Client: The target is a MULE transposase domain-containing protein from Plectus sambesii, possibly just one domain of it.

Target sequence: MNFLLHNSGVDDENRVLMFGTTNSVASLSRSAKIHADGTFRITPAPFKQFYVLHYEENNKLYPGVFVLLPGKTKRLYDKMLQTLQTFCRYEVMSVVTDFEFQAIQSFGDVFGVPVEGCYFHFAQAIMKNA

Starting nanobody: QVQLQESGGGLVQAGGSLRLSCAASGSSSSILIMGWYRQAPGKEREFVAAILDGGSAFYADSVKGRFTISRDNAKNTVYLQMNSLKPEDTAVYYCAVLLYEDLDRNYWGQGTQVTVSS

Co-folded model of the target and the binder:
């Protein structure tokens, strides 16, 4: 028994790990709007980013899946989303994410839906760095 | 070798509260995930809640809104605040951790009994 839903393997140069529950991933797959964001805090190699996809239910956000990524390239985001598509058929109609170009492109390319940047996260990042 | 020490279990009336603690020792590296599973008599062990080192948390549907998981990374300790307890919450609660250096298995505590009487 393990916390992880997915482990692409120790030998994978672009290793991806996923954590969540069967119910939270199913809820994510049925959500018309997905909210996603990442933090660049992980110290141990090879992973450098936690990425979280949330579903919306009754005007609240709930985590659907947590993803460990070794970086923030478009190729890594594509791999993450393509892997998620192997679990479930996604009913997503739009995505809200941070102002990160590579993630915006990946969601648009892989899910084929409109992608919006989150102004709140953008404004907070400006205030923290100002 | 990581060792897990659970505490805080016991007997409580329905509607009451308990707080479980689990301290991890003997690990030289960061702990990615800390969490709780439970096993009722005659049932399979089931996921309850987990929290990542960055503070993001997951809960089983049966405990959402009643249980709160938190962790103190400086102490390598995870907490489970259990409110509005029901007889159905009666189980042995197991602390579990996932280490950054060993992502293929959980490490488990010995468990602490929680009994909720009606």
């Amino acid at each position: 028994m393990n916390f992880l839903l997915h482990n692409s393997g120790v030998d994978d140069e672009n290793r991806v790990l996923m954590f969540g529950t069967t119910n939270s991933v199913a809820s994510l797959s049925r959500s018309a709007k997905i909210h996603a964001d990442g933090t660049f805090r992980i110290t141990p190699a090879p992973f450098k980013q936690f990425y979280v996809l949330h579903y919306e239910e009754n005007n609240k956000l709930y985590p659907g899946v947590f993803v460990l990524l070794p970086g923030k390239t478009k190729r890594l985001y594509d791999k993450m989303l393509q892997t998620l598509q192997t679990f479930c058929r996604y009913e997503v109609m739009s995505v809200v994410t941070d102002f990160e170009f590579q993630a915006i492109q990946s969601f648009g390319d892989v899910f084929g839906v409109p992608v919006e940047g989150c102004y709140f996260h953008f404004a907070q990042a400006i205030m923290k760095n100002a | 070798q990581v060792q897990l020490q659970e505490s805080g279990g016991g007997l409580v009336q329905a509607g009451g509260s308990l707080r479980l603690s689990c301290a991890a020792s003997g690990s030289s590296s960061s702990i990615l995930i800390m969490g709780w599973y439970r096993q009722a008599p005659g049932k399979e062990r089931e996921f309850v809640a987990a929290i990542l080192d960055g503070g993001s948390a997951f809960y089983a549907d049966s405990v959402k809104g009643r249980f709160t998981i938190s962790r103190d990374n400086a102490k390598n300790t995870v907490y489970l605040q259990m409110n509005s307890l029901k007889p159905e919450d009666t189980a042995v609660y197991y602390c579990a951790v996932l280490l950054y250096e060993d992502l293929d298995r959980n490490y488990w505590g010995q468990g602490t009994q929680v009994t909720v009487s009606s």

What is the site like?

Consultant: It is largely hydrophobic, with target F19, F50 and F66 on strands and F3 on the N-terminal loop. All structures and outcomes here are computed predictions, untested by experiment. Numbering is sequential along each chain, with no antibody scheme.

Client: In each trial, the parent sequence is the best binder so far. True or false: L52D, F58K and L98Q weaken binding.

Consultant: True, predicted binding is far weaker. Binder L52 and F58 cover target F19 and F66, while L98 meets target F3 and L4. The variant has no reliable pose, plausibly because polar groups suit this greasy surface poorly.

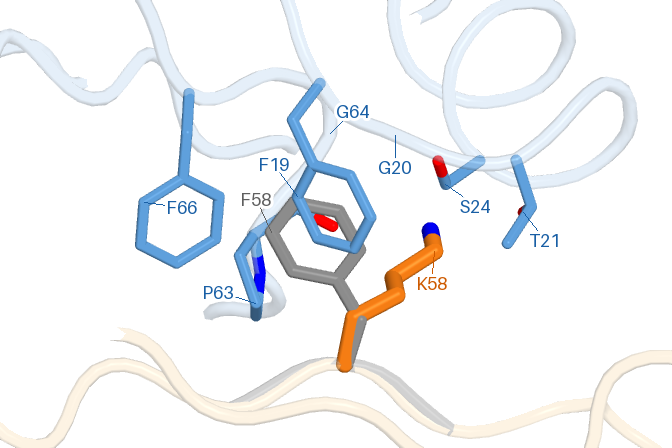
F58K is overlaid on the parent's pose near target F19 and F66, with the old side chain gray, the new orange and target residues blue. Each close-up shows one of several predicted models, with close polar atoms joined by dashes; the text counts only contacts that most of the models share.

Client: Is L52I a gain-of-affinity change?

Consultant: Yes, predicted affinity improves, and I52 enters the parent sequence. This CDR2 residue keeps target F19 and F66 but loses F50. Isoleucine's branching may fit better, though the contacts alone don't explain the gain.

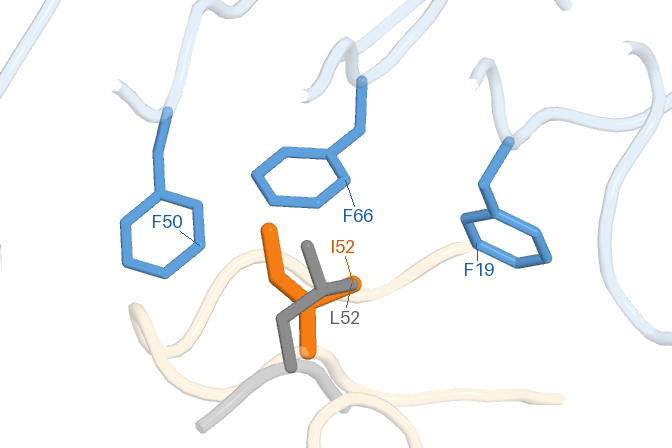
L52I is shown with target F19, F50 and F66.

Client: Would A50L, L103M and R105A make it bind any differently?

Consultant: Yes, far more weakly in the prediction, with no dependable pose. In the parent, A50 sits against target F3 and F19, L103 contacts target N2 and L17, and R105 only grazes that N2. Leucine may crowd position 50, but no change is isolated.

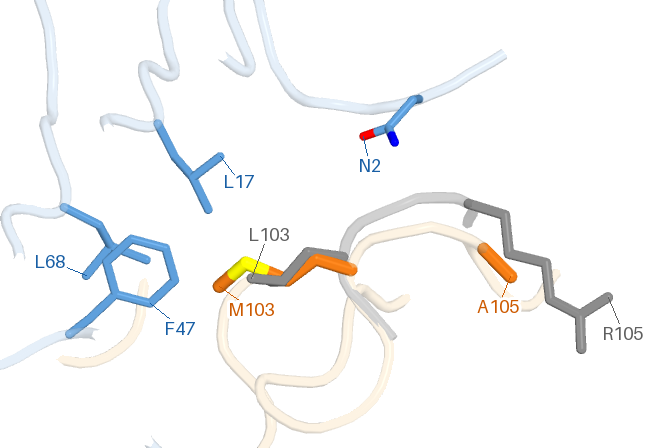
L103M and R105A are overlaid on the parent's pose near target N2, L17 and F47.

Client: True or false: F58W weakens binding.

Consultant: True, predicted binding weakens. Binder F58 lies across target F19, G20 and P63 through F66, whereas tryptophan keeps only G20 and F66. The larger ring seems to seat poorly in this background.

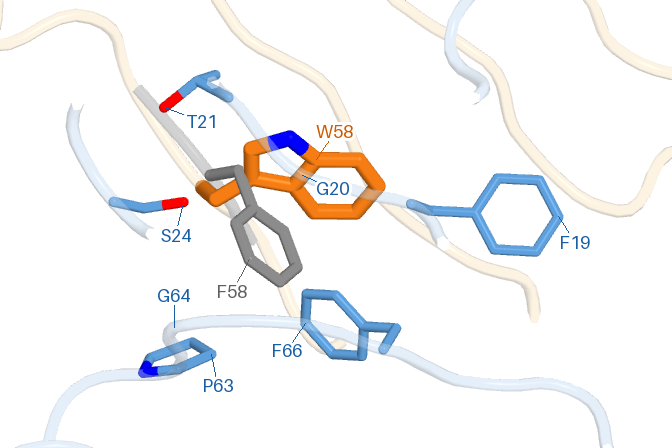
F58W is shown with target F19, G20, P63 and F66.

Client: Do F58W, L98W and L103P together gain affinity?

Consultant: Yes, predicted affinity improves, and all join the parent sequence. W58 now reaches target F3 and hydrogen-bonds to target S24 and the P63 and G64 backbone. In CDR3, W98 keeps target F3 and trades L4 for F19. P103 loses a backbone hydrogen bond to target N2 but keeps L17 and adds L68. Since F58W alone hurts, the CDR3 changes may help its ring settle.

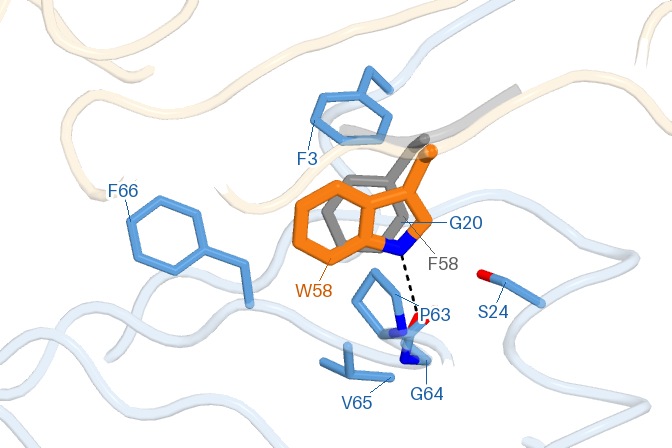
F58W is shown with target F3, S24, P63 and G64.

Client: Would L32F, I33V and A57D alter binding?

Consultant: Yes, it is predicted to be far weaker. In CDR1, F32 keeps leucine's partners, target F19, F50, F66 and L68, while the shorter V33 loses F19. Position 57 only brushes target P63 either way. These modest differences don't explain so large a drop.

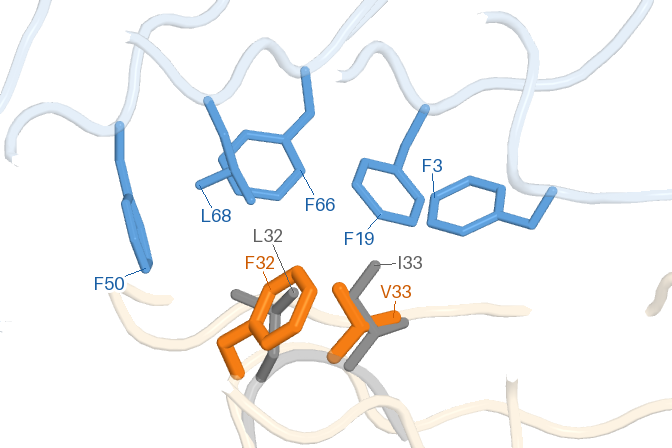
L32F and I33V are shown with target F3, F19, F50 and F66.

Client: True or false: I33V, Y100D and P103V weaken binding.

Consultant: True, computed binding is weaker. D100 gains a salt bridge to target R41 but loses tyrosine's packing against T43 and F50. V33 keeps its partners, and V103 trades target L68 for P44. The salt bridge may not repay the lost aromatic cover.

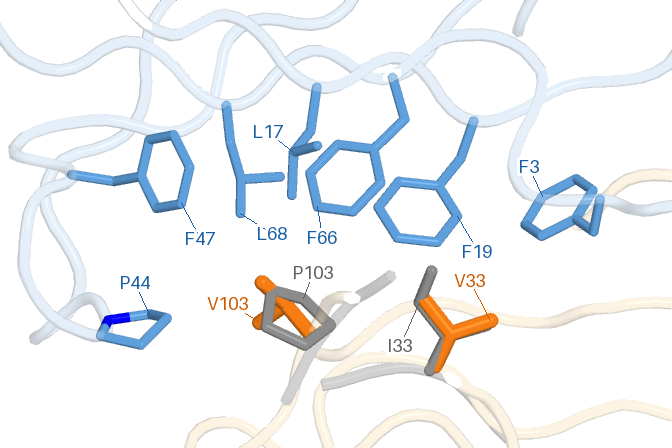
P103V and I33V are shown with target L17, F19, P44 and L68.

Client: Is W58T a gain-of-affinity change?

Consultant: No, predicted affinity falls sharply, and no convincing pose remains. Threonine is presumably too small to replace a ring spanning target F3, G20 and P63 through F66. This lone change shows how much the parent relies on W58.

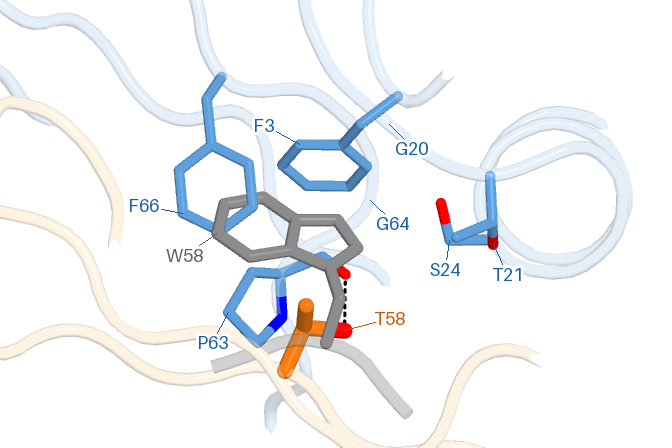
W58T is shown with target F3, G20, P63 and F66.

Client: Would D53E, S56L and A57K make it bind differently?

Consultant: Yes, modelled binding is far weaker. E53 keeps the salt bridge to target R41, L56 moves from target P63 to V52, and position 57 stays marginal. The binder shifts, W58 loses target G64 and V65, and binder K64 loses its hydrogen bond to target Y55. That displacement may be the cost.

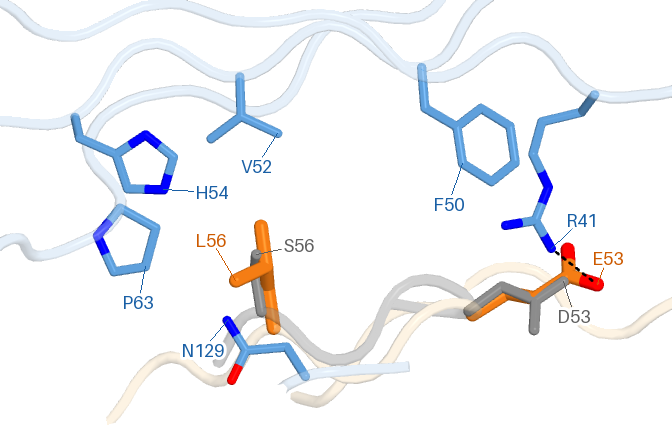
S56L and D53E are shown with target R41, V52 and P63.

Client: True or false: S56I, W58M and P103L weaken binding.

Consultant: True, and the predicted loss is large. I56 adds target F66, and L103 trades target L68 for F47. M58 keeps much of tryptophan's packing but none of its hydrogen bonds, while binder L32 and I33 lose target F66. Either loss could matter.

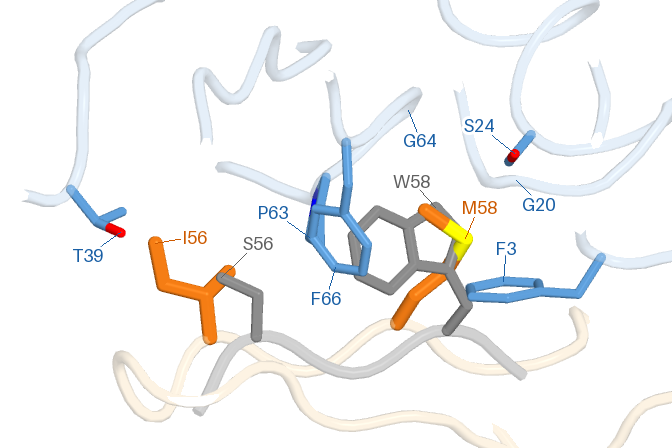
W58M and S56I are shown with target S24, P63, G64 and F66.

Client: Do I33V, W58F and Y100D raise affinity?

Consultant: No, predicted affinity drops steeply, and the variant cannot be placed reliably. Phenylalanine cannot make W58's side-chain hydrogen bonds, and the other changes shrink residues covering target F19 and F50, so the losses may add up.

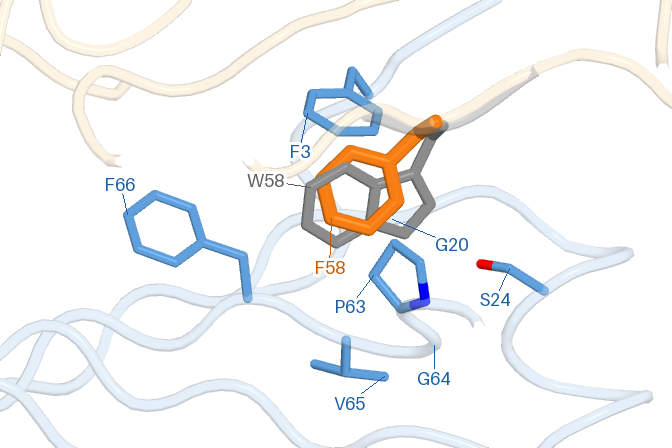
W58F is overlaid on the parent's pose near target S24, P63 and G64.

Client: Would I33L, W98F and Y100W alter binding?

Consultant: Yes, it is expected to be far weaker. L33 loses target F66, F98 loses target F3, and W100 loses target T43 and F50. All remain hydrophobic, which suggests that shape matters too.

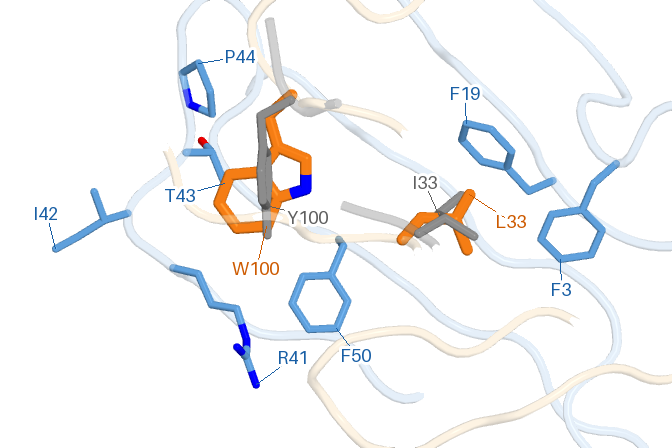
Y100W and I33L are shown with target F3, F19, P44 and F50.

Client: True or false: S56I alone weakens binding.

Consultant: False; predicted binding barely shifts, and the parent sequence stays. Isoleucine keeps serine's contact with target P63 and adds V52, to no evident benefit.

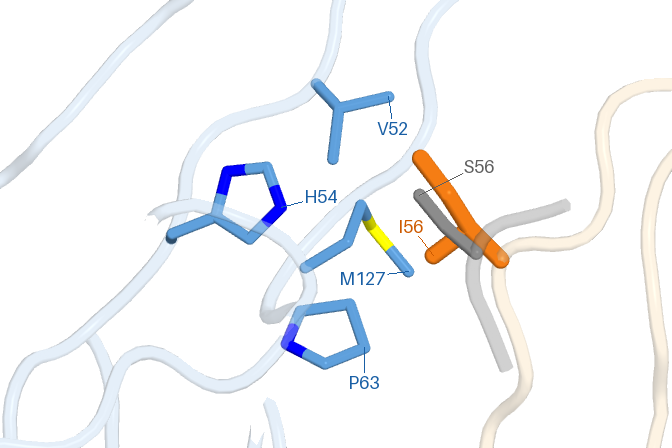
S56I is shown with target V52, H54 and P63.

Client: Do W58M, W98L and P103L gain affinity?

Consultant: No, computed affinity is much lower. M58 lacks tryptophan's hydrogen bonds and, like L98, loses target F3, though L103 adds target F47. Binder L32 and I33 again lose target F66, suggesting that these positions support each other's packing.

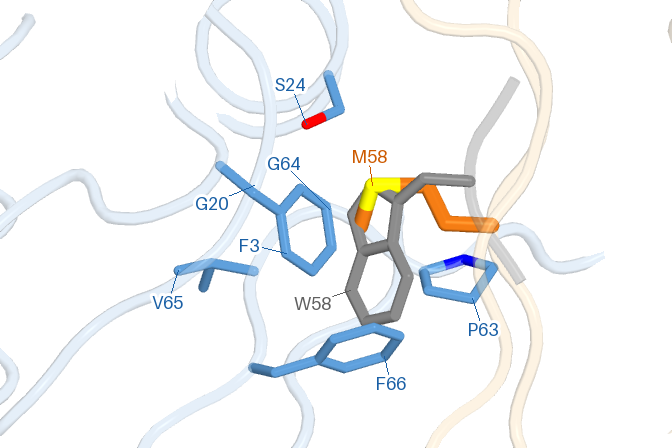
W58M is shown with target F3, S24, P63 and F66.

Client: Would L32Y, I33V and A50Y make it bind differently?

Consultant: Yes, predicted binding is far weaker, with no trustworthy pose. Tyrosine may crowd target F3 where binder A50 fits, or bring a hydroxyl into binder L32's hydrophobic patch. Neither effect can be separated from I33V.

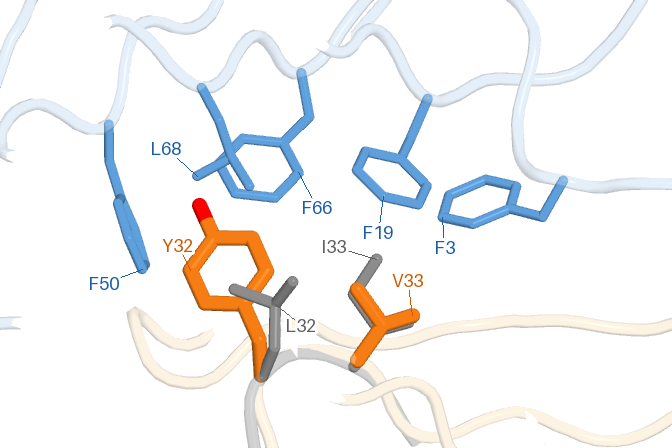
L32Y and I33V are overlaid on the parent's pose near target F19, F50 and F66.

Client: True or false: S56I, E101Y and N106L weaken binding.

Consultant: False, predicted binding is stronger, and all are kept. I56 again adds target V52, while positions 101 and 106 have no stable target contact before or after. Binder Y100 gains target L68, although W58 loses target V65 and D104 loses a salt bridge to target R15. Since S56I alone is neutral, the CDR3 changes probably contribute indirectly, perhaps through loop shape.

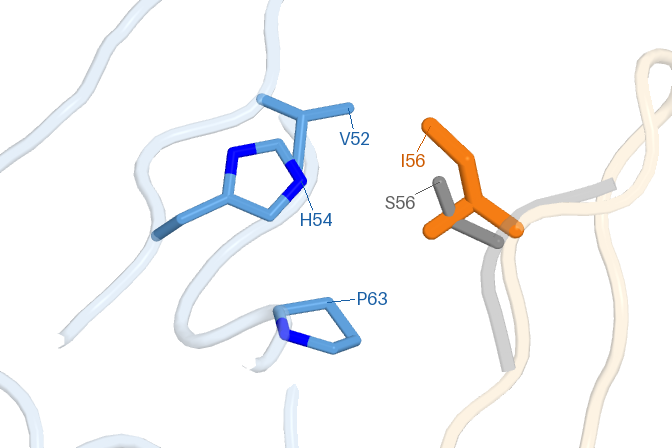
S56I is shown beside target V52, H54 and P63.

Client: Which design is best overall?

Consultant: That one, predicted to bind far better than the start. It carries L52I, S56I, F58W, L98W, E101Y, L103P and N106L.

Final sequence: QVQLQESGGGLVQAGGSLRLSCAASGSSSSILIMGWYRQAPGKEREFVAAIIDGGIAWYADSVKGRFTISRDNAKNTVYLQMNSLKPEDTAVYYCAVWLYYDPDRLYWGQGTQVTVSS

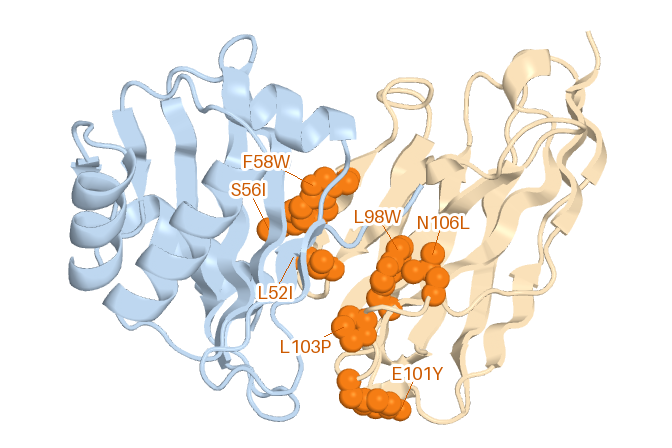
The whole final complex shows the target in pale blue and the binder in pale orange, with side chains that differ from the start as orange spheres.

Client: What does this target want from a binder?

Consultant: The predictions favor closely fitted hydrophobic cover over target F3, F19, F50 and F66. On the binder, that means aliphatic L32, I33 and I52, small A50, and aromatic W58, W98 and Y100. W58 also hydrogen-bonds to the target backbone, but is favored only in designs that also carry W98 and P103. Polar contacts complete the interface, with binder D53, D61, K64 and D104 meeting target R41, N23, Y55 and N7, respectively. Binder I56, Y101 and L106 help as a set.

The clearest thing to avoid is shrinking W58 in that setting. Charges in the hydrophobic patch, extra bulk at binder positions 32 or 50, and replacements for I33 or Y100 are also disfavored, though that evidence comes only from combined changes.